# An antibody Fv against a colicin-like immunity protein

The starting design is an antibody Fv that sits across helices and loops of the self-protective colicin-like immunity protein from Bacillota. Every structure and binding outcome here is a computed prediction, and none comes from an experiment.

Target, possibly a single domain: MYHQDWVMRQIEMMVKMIAKLIFKKDNIQFNVSDESNSLEIHRLYERLVDLINQLRLNEAENILFEEINNSDLIYIEVAMDFYDRLNKLSDEELEIGNFTREEVKLGLEDVLKLYNINLTI

Starting design: VH: QVQLVQSGAEVKKPGASVKVSCKASGYTSNVYWIEWVRQAPRQGLEWMGEIDMIFGEIRLNQKFKDRVTMTRDTSTSTVYMELSSLRSEDTAVYYCARTEGLIEMAYWGQGTLVTVSS VL: DIVMTQTPLSLSVTPGQPASISCRSSQSLVDDDGDNDLYWYLHKPGQPPQLLIYEASNRFSGVPDRFSGSGSGTDFTLKISRVEAEDVGVYYCMQSRQVPYTFGGGTKVEIK

Co-folded model of the target and the binder:
């Protein structure tokens, strides 16, 4: 709760900043009903959510990084939704999934690096 | 320090096109948008559109949709705005401006006077 | 399009006296975080516009504290506590809540 709350708030702020700075939206929320998205993107999203629900977090993150196409903005939206979901897990749930709050932050930073996004935070 | 330097004044005939450049410098973040705003003589400010530097995403004022093209060169931090099918009503000072974090149009270029006359 | 209405259209002020400019929007400018997407700019002759106030009430870096912004939703005010000669120009409010971004018609401030 103590320094983990602080890291959780940093992650929340990073996701919100990406939503506002890059997408000009108040928040990131991947819309599963958006028919303009490819079937491939919907399948990736559903697969990631299913793995998170099973607390298979490292497997989910590996799949995300395998599928990311850094020339397509939609993959950033999926990634931001993914890390927002991980950040909403309790410290206990993260531990069961063999993951830490700091690893959520590092993974999010790695996505920004893949997209050559340089924030001045 | 943040600077936006625009290309020089242009004189054009009706029906021609004009391309105005805007070069940004003095900042480490590559996460920003460039806005284009114009002011015709004795008129207010009019937003034309914007482009982001990372992905080149464009949002336009529909008034200009068919006549405005925006491009960017990330290696030189330069944005270009091209206005086609010029009319005398397009005589204006054209400004570029950029974001500072979430703050819109925090820094402004010096302006580029475009005069459309026969 | 969100229509931005400024009053008055012009203001003639004795140096050292206060000035107040109103801006009204046709729709709420409040975002999901409760922030107002409302800006104030000063456009002096021969210079580009300069940012004064962002998010309705925050002074931008380097802006003197005699400038203050207030309001929320659709009704906003810019106040200059003591007008100086260097404050002459046209003041514009602007909304960034939705595309196209729109400016008010402007308020010309001049010294009597």
């Amino acid at each position: 709760m103590y320094h983990q709350d602080w890291v959780m708030r940093q992650i929340e702020m990073m996701v919100k900043m990406i939503a506002k700075l890059i997408f000009k939206k108040d928040n990131i929320q991947f819309n599963v009903s958006d028919e303009s998205n490819s079937l491939e993107i919907h399948r990736l999203y559903e697969r990631l959510v299913d793995l998170i629900n099973q607390l298979r977090l490292n497997e989910a993150e590996n799949i995300l990084f395998e599928e990311i196409n850094n020339s397509d903005l939609i993959y950033i939206e999926v990634a931001m939704d993914f890390y927002d979901r991980l950040n909403k897990l309790s410290d206990e749930e993260l531990e069961i999934g063999n993951f830490t709050r700091e690893e959520v932050k590092l993974g999010l930073e790695d996505v920004l690096k893949l997209y050559n996004i340089n924030l001045t935070i | 320090q943040v600077q936006l330097v625009q290309s020089g004044a242009e004189v054009k005939k009706p029906g021609a096109s004009v391309k105005v450049s805007c070069k940004a410098s003095g900042y480490t973040s590559n996460v920003y948008w460039i806005e284009w705003v114009r002011q015709a003589p004795r008129q207010g400010l009019e937003w034309m559109g914007e482009i982001d530097m990372i992905f080149g995403e464009i949002r336009l004022n529909q008034k200009f949709k068919d006549r405005v093209t925006m491009t960017r060169d990330t290696s030189t931090s330069t944005v270009y705005m091209e206005l086609s099918s010029l009319r005398s009503e397009d005589t204006a000072v054209y400004y570029c401006a950029r974001t500072e974090g979430l703050i819109e149009m925090a820094y402004w270029g010096q302006g580029t006077l475009v005069t459309v006359s026969s | 399009d969100i229509v931005m209405t400024q009053t008055p259209l012009s203001l003639s002020v004795t140096p050292g006296q206060p000035a107040s400019i109103s801006c009204r929007s046709s729709q709420s400018l409040v975002d999901d975080d409760g922030d107002n997407d409302l800006y104030w700019y000063l456009h002096k002759p021969g210079q580009p516009p300069q940012l004064l106030i962002y998010e309705a009430s925050n002074r931008f870096s380097g802006v003197p504290d005699r400038f203050s912004g207030s309001g929320s939703g659709t009704d906003f005010t810019l106040k200059i506590s003591r007008v100086e000669a260097e404050d002459v120009g046209v003041y514009y409010c602007m909304q960034s809540r939705q595309v196209p971004y729109t400016f008010g018609g402007g308020t010309k401030v001049e010294i009597k």

Numbering is sequential along each chain, with no antibody scheme. Binder residues are marked VH or VL, and unmarked residues belong to the target.

The VH loops cover a hydrophobic patch around Leu21, Ile22, Leu73 and Ile117, and CDR-H1 hydrogen-bonds to the backbone of Asn116 and Asn118. Three VH glutamates pair with Lys24, while VL forms salt bridges with Lys16, Lys20 and Asp26. Each variant is built on and compared with the incumbent, the best design so far.

## VH valine 31 to threonine

VH Val31, in CDR-H1, rests against Leu21 and Leu119. The calculation has no real preference, so the incumbent stays. Threonine only grazes the patch, and VH Thr28 loses its backbone hydrogen bond to Asn118. A shape close to valine's probably makes the swap tolerable.

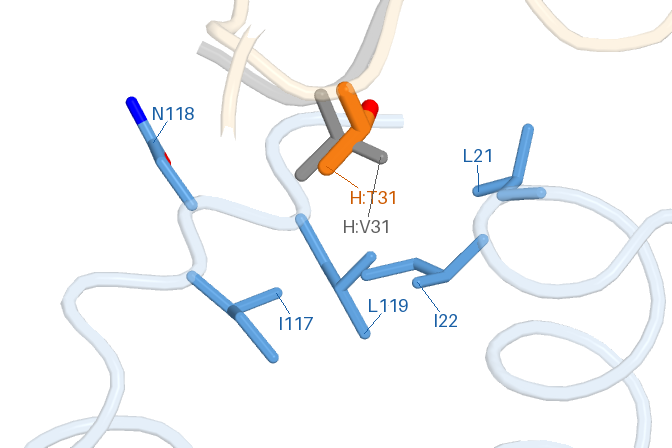
VH valine 31 (old, gray) to threonine (new, orange), with target residues including Leu21, Ile22 and Leu119 in blue. The close-ups each come from a single predicted structure, whose polar contacts are dashed; a bond that most other predictions lack is treated as absent in the text.

## VH leucine 102 to valine

VH Leu102, in CDR-H3, lies against Met17, Lys20 and Leu21. This swap is strongly disfavored. No reliable pose emerges, so the new contacts are unknown, but valine may be too short to span that helix face.

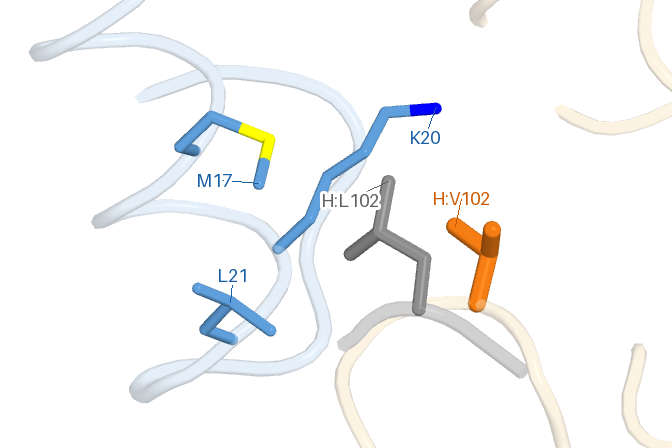
VH leucine 102 to valine, overlaid on the incumbent's pose beside Met17, Lys20 and Leu21.

## VH asparagine 30 to histidine and VL tyrosine 101 to aspartate

VH Asn30 hydrogen-bonds to the backbone of Asn116 and Asn118, and VL Tyr101, in CDR-L3, to Lys24. The calculation heavily disfavors the pair and cannot place the Fv with confidence. Broken hydrogen bonds are a plausible cause, though neither swap can be singled out.

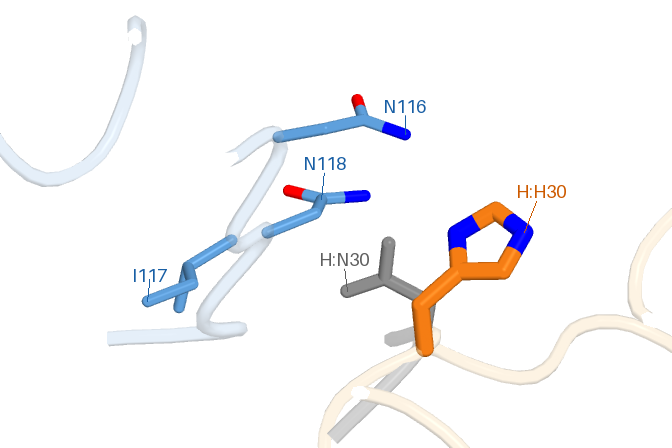
VH asparagine 30 to histidine, overlaid on the incumbent's pose beside Asn116, Ile117 and Asn118.

## VH tryptophan 33 to aspartate and VH glutamate 57 to asparagine

VH Trp33, in CDR-H1, leans on Lys24 and hydrogen-bonds to the Leu21 backbone. VH Glu57, in CDR-H2, touches Leu73. The variant is favored by the calculation and becomes the incumbent, carrying both swaps forward.

VH Asp33 forms a salt bridge with Lys24, while VH Asn57 hardly reaches Leu73. VH Phe55 trades Tyr115 for Ile117, and Lys16 gains contacts with VH Leu102 and VL Asp35. Salt bridges from VH Glu104 to Lys24 and VL Asp33 to Lys20 disappear. A carboxylate may suit the positive lysine better than an indole ring, but the swaps are not tested separately.

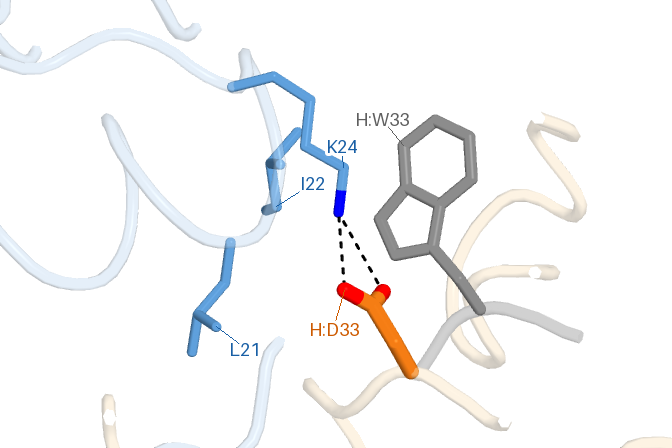
VH tryptophan 33 to aspartate, with Leu21, Ile22 and Lys24.

## VL aspartate 31 to asparagine

VL Asp31, in CDR-L1, pairs with Lys20 but also lies near the negative Asp26. Neither favored nor disfavored, the swap is not kept. Asparagine only brushes both residues, VL Asp33 regains its bridge to Lys20, and VL Asp37 comes close to Asp26. The changes in attraction and repulsion seem to cancel.

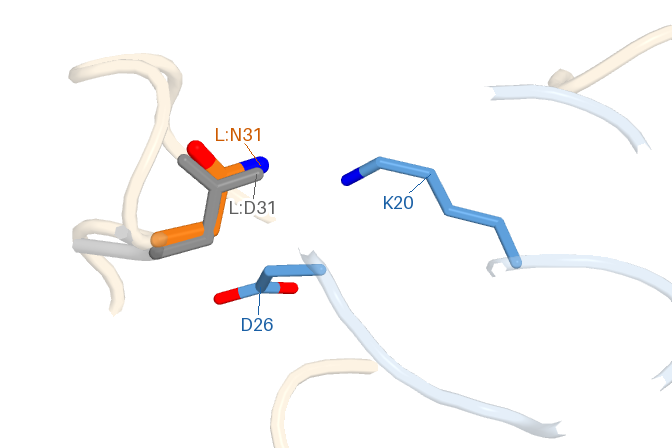
VL aspartate 31 to asparagine, with Lys20 and Asp26.

## VH phenylalanine 55 to tyrosine and VH glycine 101 to valine

VH Phe55, in CDR-H2, nestles among Ile22, Leu73, Ile76 and Ile117. VH Gly101, in CDR-H3, skims Met17 and Leu21. The calculation disfavors this variant. Valine meets Met17 and Ile121, but tyrosine keeps only Ile22 and Leu73. Its hydroxyl may fit poorly in nonpolar surroundings, although either swap could be responsible.

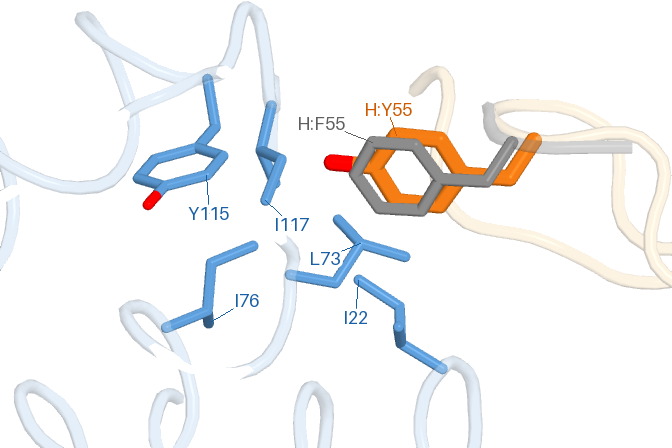
VH phenylalanine 55 to tyrosine, with Ile22, Leu73, Ile76, Tyr115 and Ile117.

## VH arginine 59 to glutamate and VH leucine 102 to tyrosine

VH Arg59, in CDR-H2, lies against Lys24 despite their shared charge, and VH Leu102 covers Lys16, Met17, Lys20 and Leu21. Together the swaps are strongly disfavored. Glutamate finds no lasting partner, even with a charge opposite to that of Lys24. Tyrosine hydrogen-bonds to the Met13 backbone but gives up Leu21. As with valine earlier, a poorer fit to the helix is plausible, though the glutamate may also contribute.

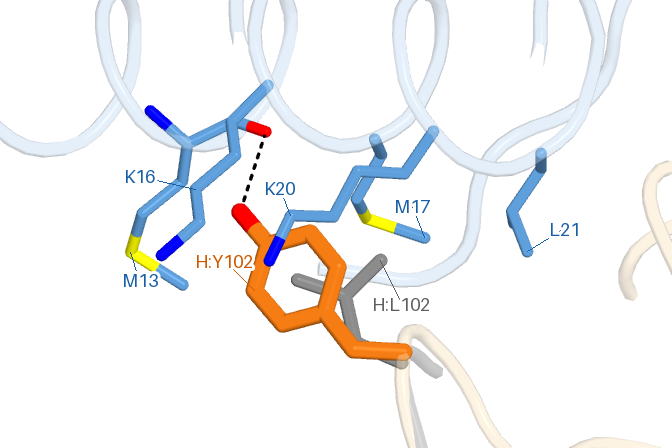
VH leucine 102 to tyrosine, with Met13, Lys16, Met17, Lys20 and Leu21.

## VH serine 29 to histidine and VH phenylalanine 55 to proline

VH Ser29, in CDR-H1, hydrogen-bonds to the Asn118 backbone, while VH Phe55 occupies its hydrophobic cluster. This combination is disfavored. Histidine exchanges that bond for one to Thr120 and lies along Asn118, Leu119 and Thr120. Proline retains only Leu73. Elsewhere, VH Asp52 gains a bridge to Lys24, VH Asn30 loses packing against Asn118, and VL Asp32 loses a hydrogen bond to Asn27. Reduced hydrophobic burial and a disturbed CDR-H1 could both matter.

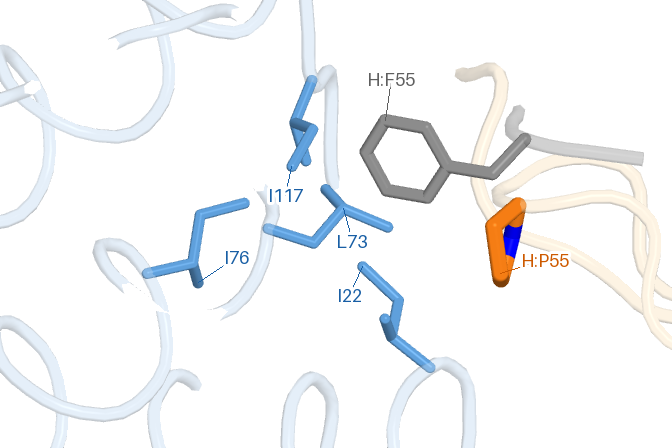
VH phenylalanine 55 to proline, with Ile22, Leu73, Ile76 and Ile117.

## VH valine 31 to tryptophan

In the incumbent, VH Val31 touches Leu21, Ile22 and Leu119. The calculation disfavors tryptophan by a wide margin and yields no dependable pose. Since threonine is tolerated here, the likely problem is too much bulk.

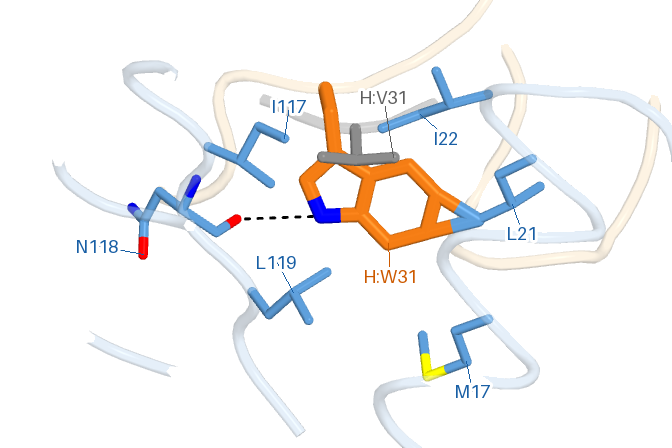
VH valine 31 to tryptophan, overlaid on the incumbent's pose near Leu21, Ile22 and Leu119.

## VH serine 29 to phenylalanine

The hydroxyl of VH Ser29 bonds to the Asn118 backbone. Phenylalanine is disfavored by the calculation. Its ring settles against Leu119 and Thr120, which apparently does not repay the lost hydrogen bond.

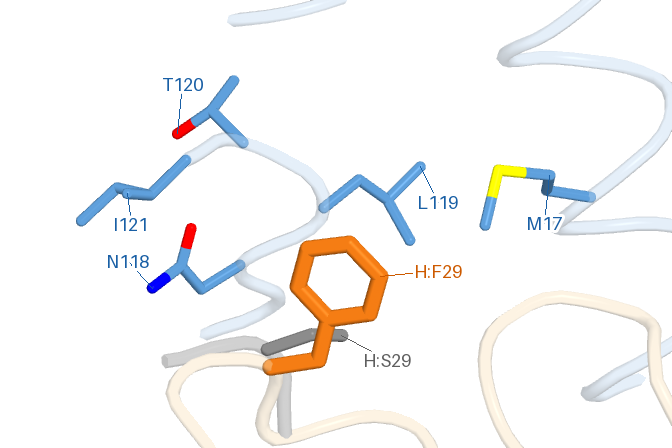
VH serine 29 to phenylalanine, near Asn118, Leu119 and Thr120.

## VH arginine 59 to tyrosine and VL aspartate 32 to histidine

VH Arg59 touches Lys24. VL Asp32, in CDR-L1, sits against the like-charged Asp26, bonds to it through backbone, and hydrogen-bonds to Asn27. The calculation favors the incumbent over this pair. Tyrosine stays against Lys24 and bonds to the backbone of Ile22 and Phe23. Histidine adds a hydrogen bond to Asp26 and still touches Asn27, though without bonding to it. Both like-charge pairings vanish and packing grows elsewhere, so the contacts do not explain the result.

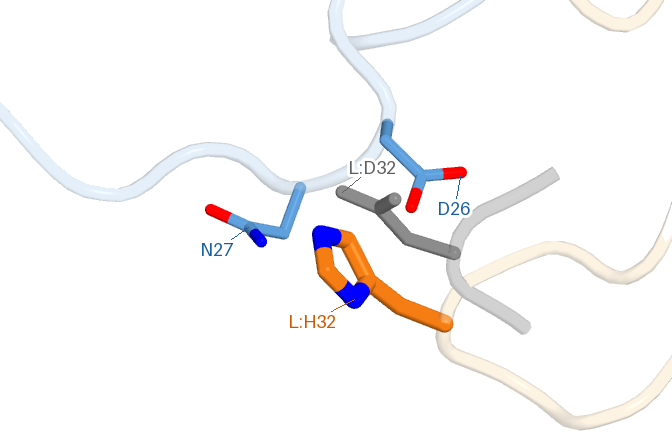
VL aspartate 32 to histidine, with Asp26 and Asn27.

## VL arginine 97 to tyrosine

VL Arg97, in CDR-L3, forms a salt bridge with Asp26. The swap comes out disfavored. Tyrosine makes no stable contact with the target, and a restored bridge from VL Asp33 to Lys20 does not appear to compensate. A positive charge is probably useful where Asp26 meets the acidic CDR-L1.

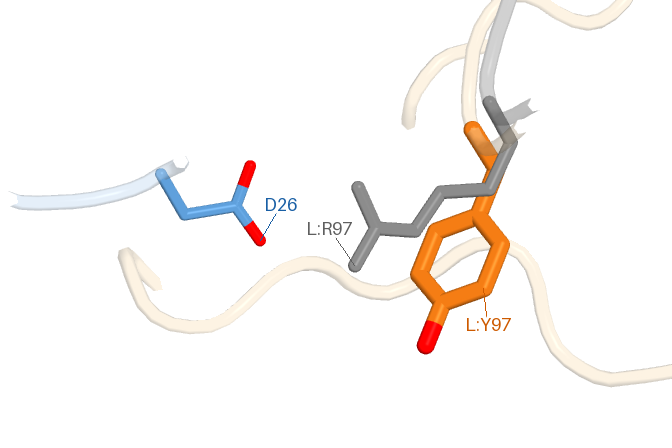
VL arginine 97 to tyrosine, with Asp26.

## VH serine 29 to arginine

VH Ser29 ties CDR-H1 to the Asn118 backbone. Arginine here is heavily disfavored. It reaches Leu119 and Ile121 but lacks that hydrogen bond, as do histidine and phenylalanine. This suggests that the bond needs a short donor.

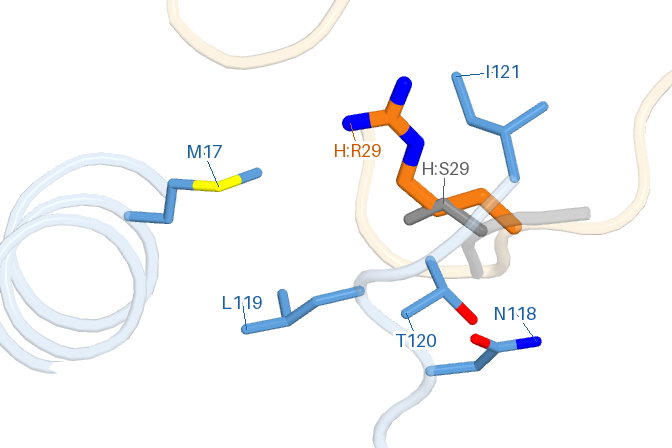
VH serine 29 to arginine, near Asn118, Leu119 and Ile121.

## VH aspartate 52 to leucine

VH Asp52, in CDR-H2, has no persistent contact with the target. The calculation favors leucine, and this variant becomes the incumbent. The new side chain rests on Ile22, probably extending the hydrophobic surface of VH Ile54 and VH Phe55 while removing a charge that is costly to bury.

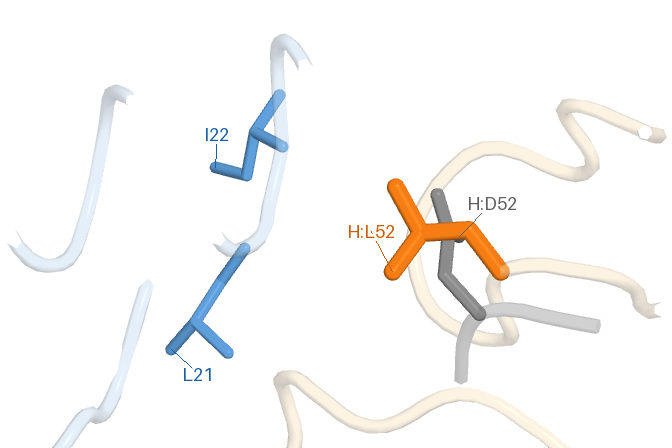
VH aspartate 52 to leucine, with Leu21 and Ile22.

## The final design and what the target wants

The best design overall: VH: QVQLVQSGAEVKKPGASVKVSCKASGYTSNVYDIEWVRQAPRQGLEWMGEILMIFGNIRLNQKFKDRVTMTRDTSTSTVYMELSSLRSEDTAVYYCARTEGLIEMAYWGQGTLVTVSS VL: DIVMTQTPLSLSVTPGQPASISCRSSQSLVDDDGDNDLYWYLHKPGQPPQLLIYEASNRFSGVPDRFSGSGSGTDFTLKISRVEAEDVGVYYCMQSRQVPYTFGGGTKVEIK

It carries three VH swaps: tryptophan 33 to aspartate, aspartate 52 to leucine and glutamate 57 to asparagine. The calculation strongly favors it over the start and models its interface with confidence.

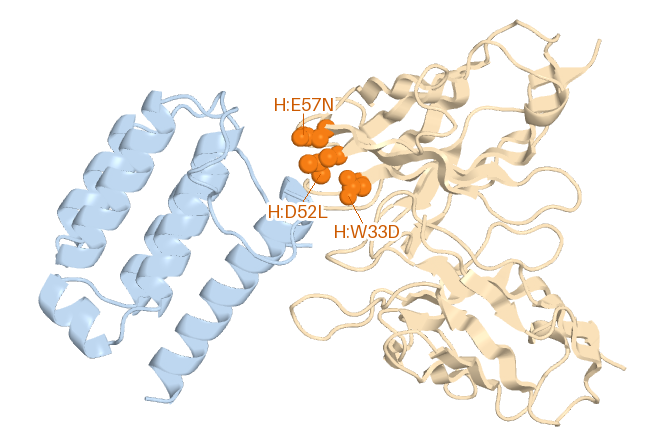
The final complex, with the target pale blue, the binder pale orange and the changed side chains as orange spheres.

The predictions favor closely fitted nonpolar side chains over the hydrophobic patch: leucine at VH 102 against Met17 and Leu21, leucine at VH 52 against Ile22, and something valine-sized at VH 31. Phenylalanine appears preferred at VH 55, although its replacements occur only in paired swaps. Along the Asn118 backbone, the predictions favor small hydrogen-bonding residues, with serine at VH 29 and, less certainly, asparagine at VH 30.

In the favored design, VH Asp33 and VH Glu50 meet Lys24, VL Arg97 meets Asp26, and CDR-L1 aspartates meet Lys16 and Lys20, though the charge at VL 31 is dispensable. The predictions argue against bulk at VH 29 or VH 31, a shorter side chain at VH 102, and loss of the arginine at VL 97. Extra contacts or fewer like-charge neighbors do not by themselves ensure better predicted binding.